# Minibinder variants against a SocA-like antitoxin

The target is an antitoxin SocA-like Panacea domain-containing protein.

Target sequence: MTYVPNIPDWFLTRKAAQVTAFFALKSGGEINILKATKLIYLADRLSLERRDFPITNDTYVSMKFGPVNSYTYSYMNGAAPTRQEDWLEFISPRRHENLMLSQQIEIGDLDELSRGDIKLLEETWGKFKDIDRFALADWTHEFCPEWKDPAGSSIPIELARIFQVLEKNDPVDLAEDLQTERRMIAAFRAA

Starting binder sequence: SEAQELVRKYIRVFRKWLFIADKDDEEFFYKQIRLAAEFIKDDPEAMKELKEFVDEIVEDYANMN

Predicted complex (target, then binder):
């Protein structure tokens, strides 16, 4: 059974939608879903490398075509059971293999994204924009050692593993800091 | 209190991130701090600790210029 999990209270859906919208904007208002998933993962990976915190506060899984931001992917597929209005404010329901902006917007309208977020998203776009979606998936197989070929659907990629691959000092402690942030956001929203 | 302990953990994590952060990351910290302030609005000791941390952030970013 493909179980669709609840979206945790700590997941920042509107911010994930805006990260997806950033790349759709750069692509002329529409982007292939496989390419979007790789760009978003690589942007978060770059953020973890540079800042020790990600742009999206997602969880990560290994899938056949590379690493994936799991909750963002659920929204891309229309599979997320909650907060769909926050997603749909920026991204229309998926059509075939493409994601489209739901409205005309500019980068300046993406108010969940800090200037630091935008800088990393621009860098990620600049590096990978001209690489087709399947070649980009192959790139992640080769250059993201945290990815493991799943025998079946998907397997988790632990935050500590990503920090370890990025050669961070104390990767377990860095991963725990992100878990602390998740607990804080969940507590704030439960109040 | 539990709220105080949670805020202290939050501040500890944010201090680590501030150490490597630059001017472009400032908006991220203020956004997260506003969420924490709403959570603890009825806890004056936790609010005092959060306000002291905000003063620290403001000073740090003023000195980056």
């Amino acid at each position: 059974m493909t179980y669709v999990p609840n979206i945790p209270d700590w997941f920042l859906t509107r911010k994930a939608a805006q990260v997806t919208a950033f790349f759709a904007l750069k692509s002329g208002g529409e982007i292939n879903i496989l390419k979007a998933t790789k760009l978003i993962y690589l942007a978060d990976r770059l953020s973890l490398e540079r800042r020790d915190f990600p742009i999206t506060n997602d969880t990560y899984v290994s899938m056949k075509f590379g690493p994936v931001n799991s909750y963002t992917y659920s929204y891309m597929n229309g599979a997320a059971p909650t907060r769909q209005e926050d997603w749909l404010e920026f991204i229309s329901p998926r059509r075939h293999e493409n994601l489209m902006l739901s409205q005309q917007i500019e980068i300046g309208d993406l108010d969940e994204l800090s200037r630091g977020d935008i800088k990393l998203l621009e860098e990620t776009w600049g590096k990978f924009k001209d690489i087709d979606r399947f070649a980009l998936a192959d790139w992640t197989h080769e250059f993201c050692p945290e990815w493991k070929d799943p025998a079946g659907s998907s397997i988790p990629i632990e935050l500590a593993r990503i920090f370890q691959v990025l050669e961070k000092n104390d990767p377990v402690d860095l991963a725990e800091d992100l878990q602390t942030e998740r607990r804080m956001i969940a507590a704030f929203r439960a109040a | 209190s539990e709220a105080q302990e949670l805020v202290r953990k939050y501040i500890r994590v944010f201090r680590k991130w501030l150490f490597i952060a630059d001017k472009d990351d400032e908006e991220f910290f203020y956004k997260q701090i506003r969420l924490a302030a709403e959570f603890i609005k009825d806890d004056p000791e936790a609010m005092k600790e959060l306000k002291e941390f905000v003063d620290e952030i403001v000073e740090d970013y003023a000195n980056m210029n």

All structures and binding effects described here are computed, and none is measured.

## The Phe53 patch and the target's basic edge

Round 1 tests R12W/F28W. Binder Arg12 has no lasting contact with the target, while binder Phe28 rests against target Phe53. Once these mutations are made, the binder is predicted to grip more loosely than the running best, here the starting design.

The new Trp12 makes no lasting contact either, and Trp28 still meets target Phe53. Elsewhere, binder Lys16 stops packing against target Asp177, and binder Gln32 loses its hydrogen bond to target Glu181. Extra bulk may shift the helices, though neither mutation can be blamed alone.

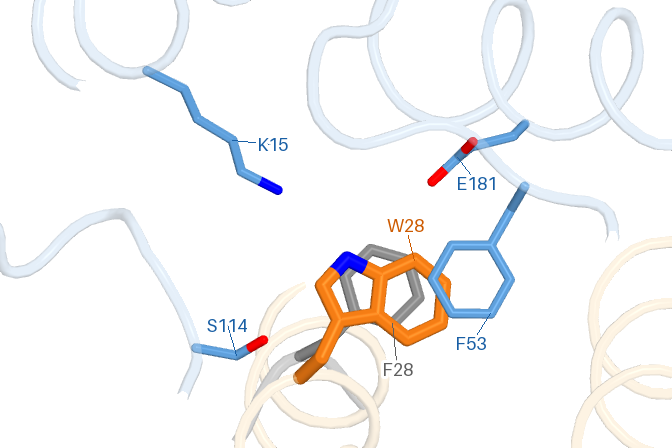
F28W near target Phe53, Ser114 and Glu181, with the old side chain gray, the new one orange and target residues blue. Dashes in these pictures mark polar contacts in a single prediction; the text follows the consensus of the predictions, so the two can differ.

Round 2 tests I20M/D24N. Binder Ile20 touches target Asp52. Binder Asp24 forms salt bridges with target Arg115 and Lys119 and a backbone hydrogen bond with target Gly116. This variant should bind about as avidly as the running best, which stays unchanged.

The methionine also reaches target Arg51, while the asparagine gives up the salt bridges but keeps the backbone bond. Either those bridges matter little or added packing offsets their loss.

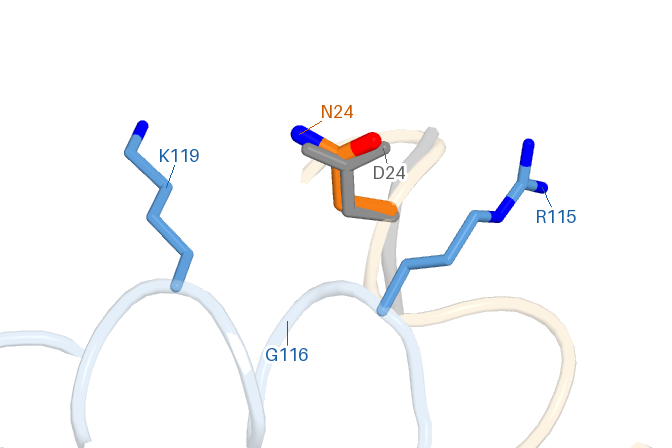
D24N beside target Arg115, Gly116 and Lys119.

## Along the target's C-terminal helix

Round 3 tests F19K/F39Y. Binder Phe19 has no regular target partner, and binder Phe39 lies against target Ala187 and Phe188. What the pair produces is tighter predicted binding, and both mutations carry forward.

The tyrosine extends its contacts to target Ala191, and binder Asp24 gains packing against target Lys119. The new lysine finds no target partner, but may suit solvent better than phenylalanine. Either mutation could be responsible.

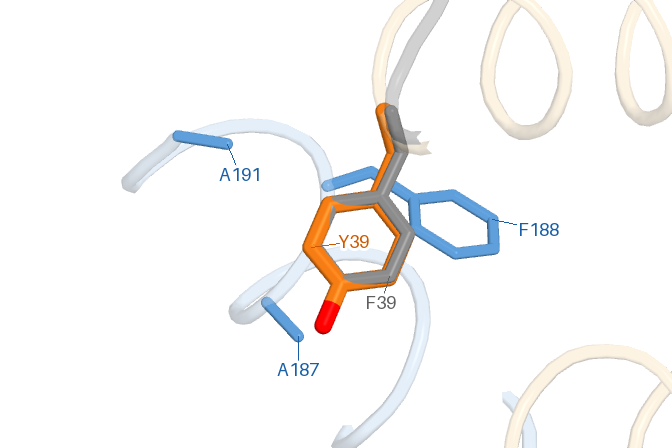
F39Y with target Ala187, Phe188 and Ala191.

Round 4 tests W17K. Binder Trp17 nestles against target Phe53, Leu178 and Glu181. Following this mutation, the binder is expected to bind far less tightly, so tryptophan stays.

The variant cannot be placed on the target with confidence, leaving its contacts unknown. The broad indole probably anchors the interface, covering nonpolar surface that a slim, charged lysine cannot.

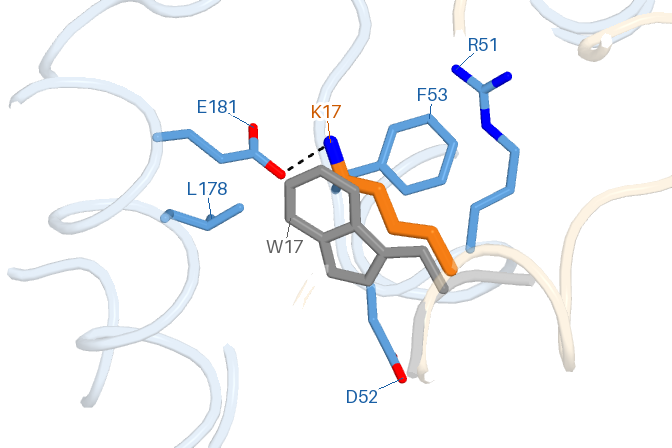
W17K among target Arg51, Asp52, Phe53, Leu178 and Glu181.

Round 5 tests A36L. Binder Ala36 touches target Phe188. With leucine in place, the binder is predicted to grip more tightly than the running best does, and A36L is kept.

Leucine spans target Met184 and Phe188. Binder Leu6 also gains contact with target Arg183, and binder Tyr39 with target Met184. The larger hydrophobic side chain likely fills space that alanine leaves empty.

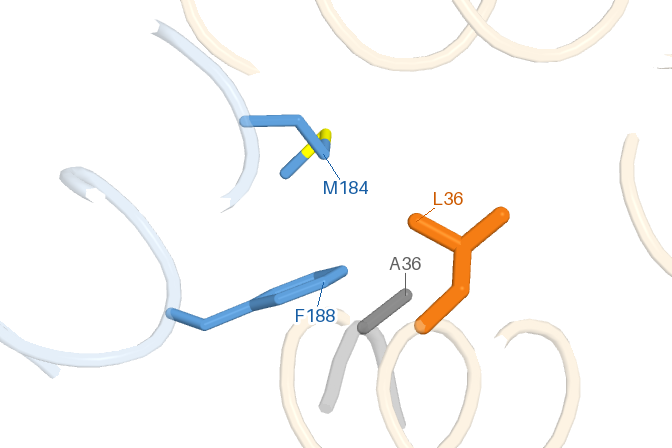
A36L beside target Met184 and Phe188.

## Behind the interface and at its edge

Round 6 tests A46L. Binder Ala46, in the third helix, has no sustained target contact. The binder with A46L should, by computation, bind more avidly than the running best, and it takes over that role.

The leucine makes no sustained contact either, although binder Val7 now meets target Met184. Altered packing within the binder is a possible cause, but the contacts offer no direct explanation.

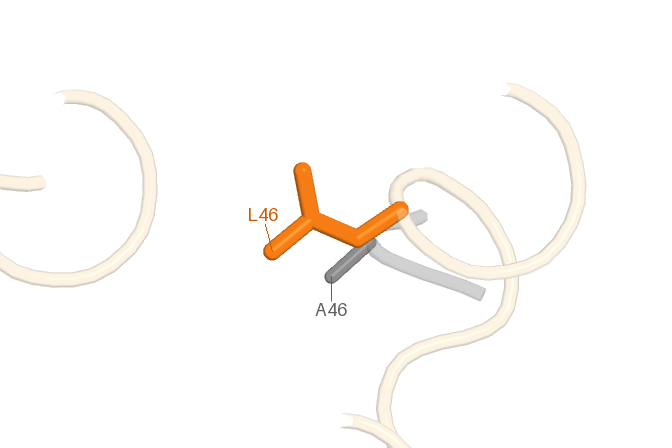
A46L, with no target residue near enough to draw.

Round 7 tests D24L. In the current model, binder Asp24 leans on target Arg115 and hydrogen bonds to target Gly116, backbone to backbone. What D24L produces is essentially unaltered predicted binding, so aspartate remains.

Leucine preserves those contacts and also lies against target Lys119. Together with round 2, this suggests that the charge here is dispensable, since all three residues can supply the backbone bond.

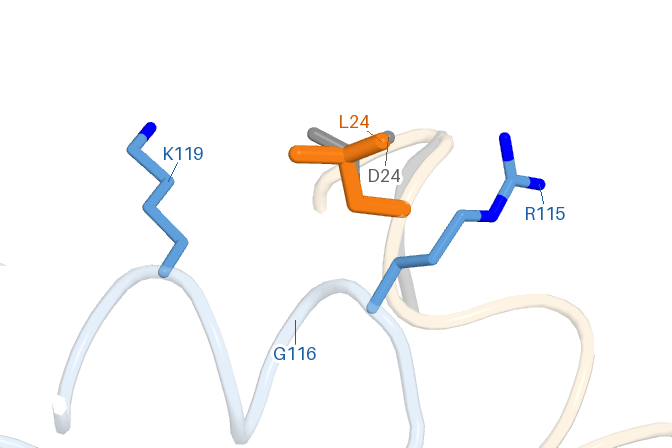
D24L with target Arg115, Gly116 and Lys119.

## Around target Met184 and Phe188

Round 8 tests L36Y. Binder Leu36 contacts target Met184 and Phe188. Following L36Y, the binder is predicted to bind less tightly, and the mutation is dropped.

Tyrosine retains target Met184 but loses Phe188. Its rigid ring and polar hydroxyl may fit this hydrophobic spot poorly.

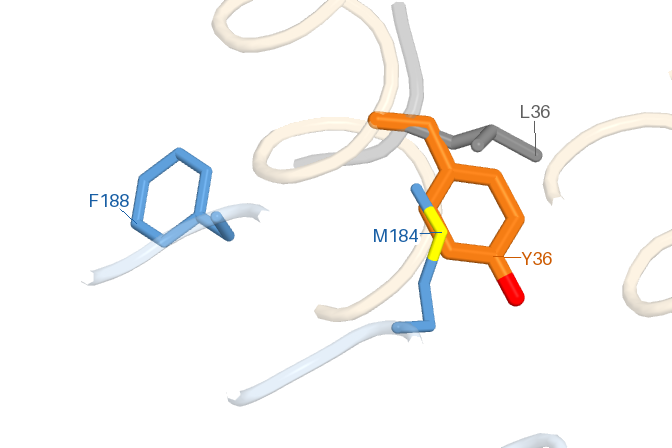
L36Y beside target Met184 and Phe188.

Round 9 tests L36I, replacing the same leucine against target Met184 and Phe188. Once it is made, the binder is expected to grip about as tightly as the running best, which keeps leucine.

Isoleucine holds on to target Phe188 but not Met184. A branched aliphatic side chain of this size appears sufficient, even with somewhat different contacts.

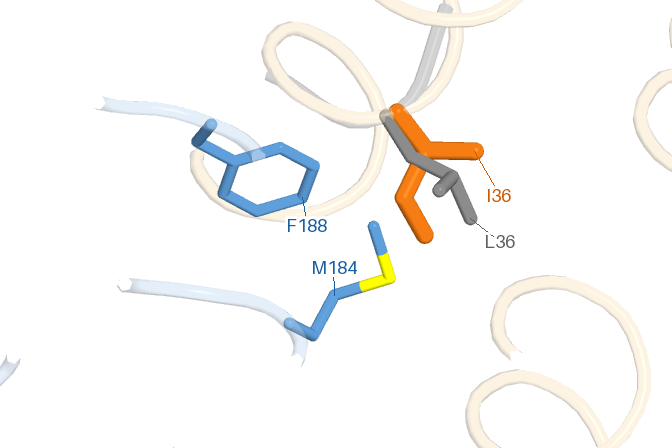
L36I beside target Met184 and Phe188.

Round 10 tests Y10H. Binder Tyr10 lies across target Thr180, Glu181 and Met184, hydrogen bonding to the glutamate. The modelled variant should bind about as avidly as the running best, and it is not adopted.

Histidine still packs against target Glu181 and Met184 but loses Thr180 and the hydrogen bond. Binder Lys31 gains a hydrogen bond to the backbone of target Asp111. Ring packing may matter more here than the tyrosine hydroxyl.

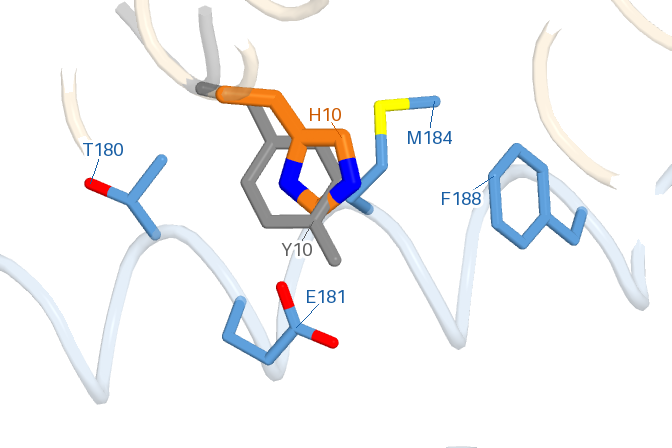
Y10H with target Thr180, Glu181, Met184 and Phe188.

Round 11 tests Y10W/L36Y. Binder Tyr10 and Leu36 share target Met184, the former also touching target Thr180 and Glu181, the latter Phe188. The combination produces weaker computed binding, and neither mutation is kept.

Both new rings touch target Met184 and hydrogen bond to Glu181, and the tyrosine also reaches target Ile185 and Phe188. Binder Phe14 and Gln32 pick up contacts with target Glu181 too. These additions do not explain the decline. L36Y is unfavorable alone, so it may contribute here.

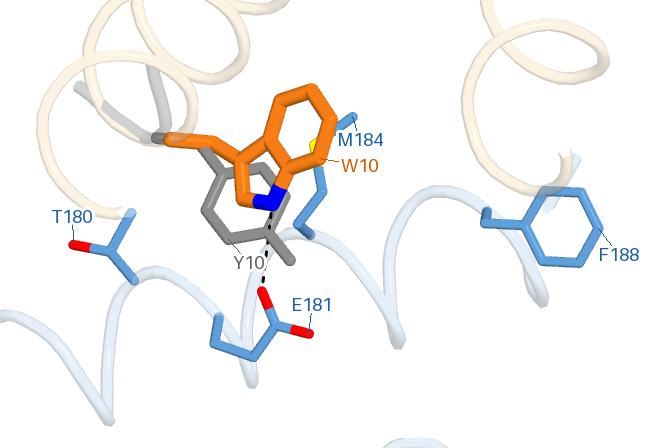
Y10W with target Thr180, Glu181, Met184 and Phe188.

## The binder's first helix and the target's helical face

Round 12 tests F14L. Binder Phe14 has no persistent target contact in the running best. Following F14L, the binder is predicted to bind more tightly, and it becomes the running best.

Leucine likewise has no target partner. Binder Tyr10 loses its hydrogen bond to target Glu181, and binder Lys16 its packing against target Asp177. The contacts leave the gain unexplained; perhaps the binder's own helices fit together better.

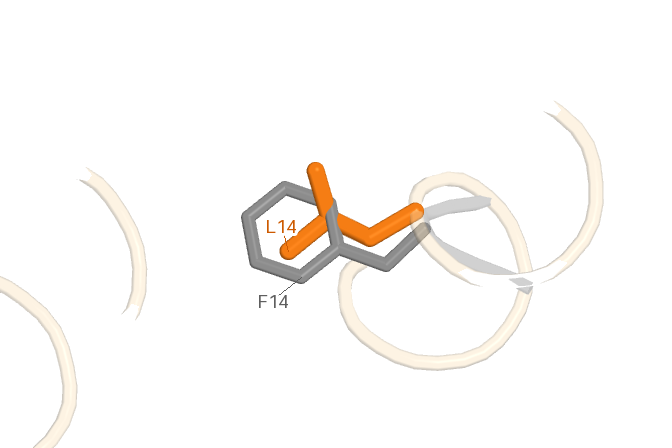
F14L, with no target residue near enough to draw.

Round 13 tests V13K. Binder Val13 sits against target Asp177 and Thr180. Once V13K is made, the predicted grip is far looser than that of the running best, so valine stays.

Lysine forms a salt bridge with target Asp177 but loses Thr180. The site probably needs a compact side chain, and pairing charges seems not to repay the cost of confining a long, charged one.

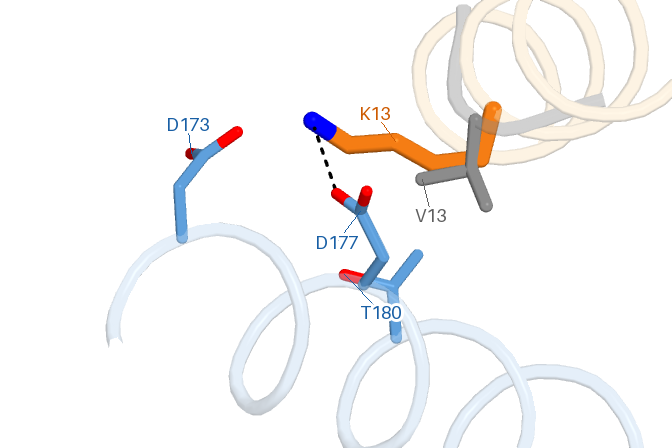
V13K near target Asp173, Asp177 and Thr180.

Round 14 tests L36F, where binder Leu36 spans target Met184 and Phe188. This binder is expected to bind less avidly than the running best and is set aside.

Like tyrosine in round 8, phenylalanine touches only target Met184, while binder Tyr10 regains its hydrogen bond to target Glu181. Phenylalanine has no hydroxyl, so the ring's size or shape is the likelier problem for both aromatics.

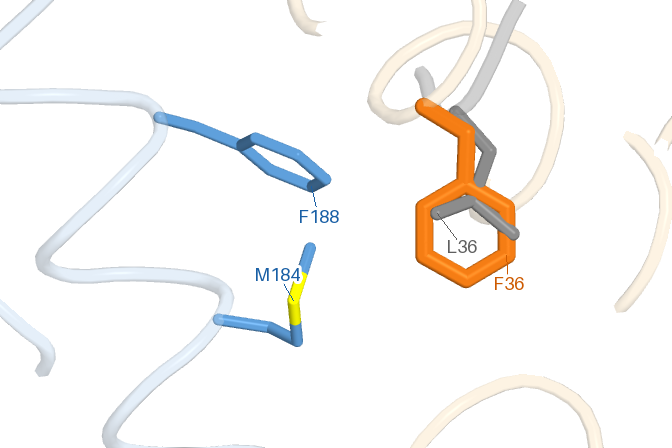
L36F beside target Met184 and Phe188.

## Salt bridges to target Glu112 and Asp177

Round 15 tests K31N. Binder Lys31 forms a salt bridge with target Glu112. What K31N produces is roughly unaltered predicted binding, and the running best stands.

Asparagine finds no lasting partner, and binder Asp24 loses its bridge to target Arg115. Such charge pairs may add little because water competes for them.

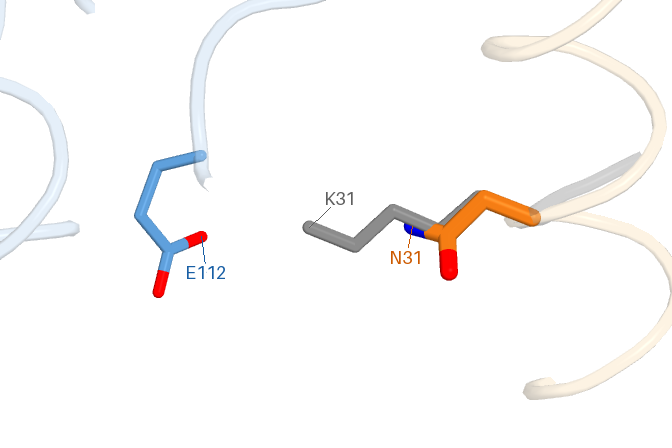
K31N with target Glu112.

Round 16 tests K16N. Binder Lys16 pairs with target Asp177. Following this mutation, the binder is predicted to bind about as tightly as the running best, so lysine is retained.

The shorter, neutral asparagine only grazes the aspartate, suggesting that this salt bridge is also optional.

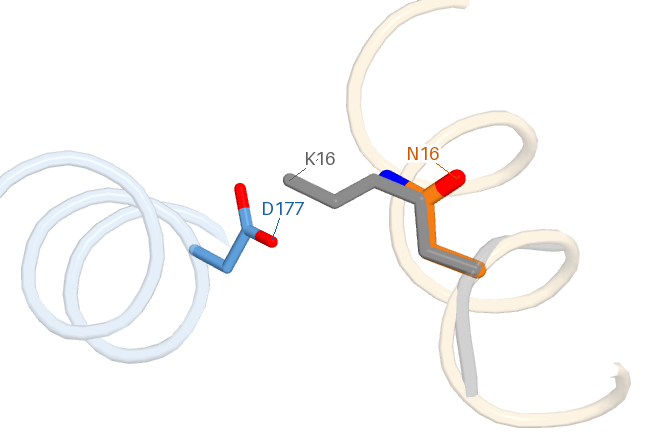
K16N with target Asp177.

## The whole interface

The best design overall carries F14L/F19K/A36L/F39Y/A46L and is predicted to bind far more tightly than the start, in a confidently modelled complex.

Final binder sequence: SEAQELVRKYIRVLRKWLKIADKDDEEFFYKQIRLLAEYIKDDPELMKELKEFVDEIVEDYANMN

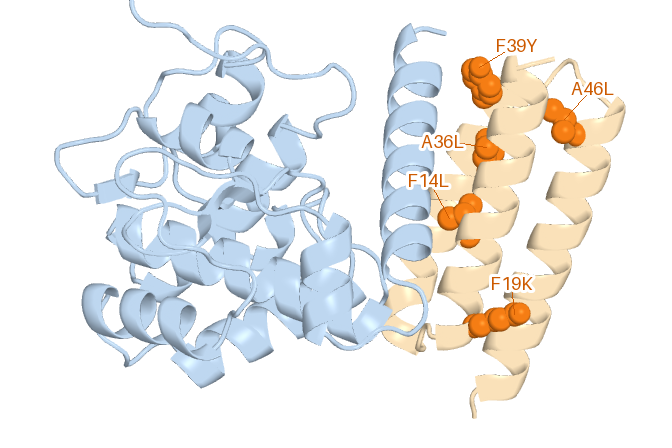
The final complex, with the target pale blue, the binder pale orange and side chains that differ from the start as orange spheres.

The predictions favor well-fitted hydrophobic packing. Binder position 17 calls for a broad ring such as tryptophan against target Phe53 and Leu178, and position 13 for a compact residue such as valine against target Asp177 and Thr180. Binder position 36 prefers leucine or isoleucine near target Phe188. Binder Phe28, Tyr39 and either tyrosine or histidine at position 10 complete this surface. Leucines at binder positions 14 and 46 are favored without steadily touching the target.

The charges at binder positions 16, 24 and 31 each appear replaceable. The predictions argue against lysine at binder position 13 or 17, tyrosine or phenylalanine at 36, and the R12W/F28W pair. Across these variants, side-chain fit is a better guide to predicted binding than an added hydrogen bond or salt bridge.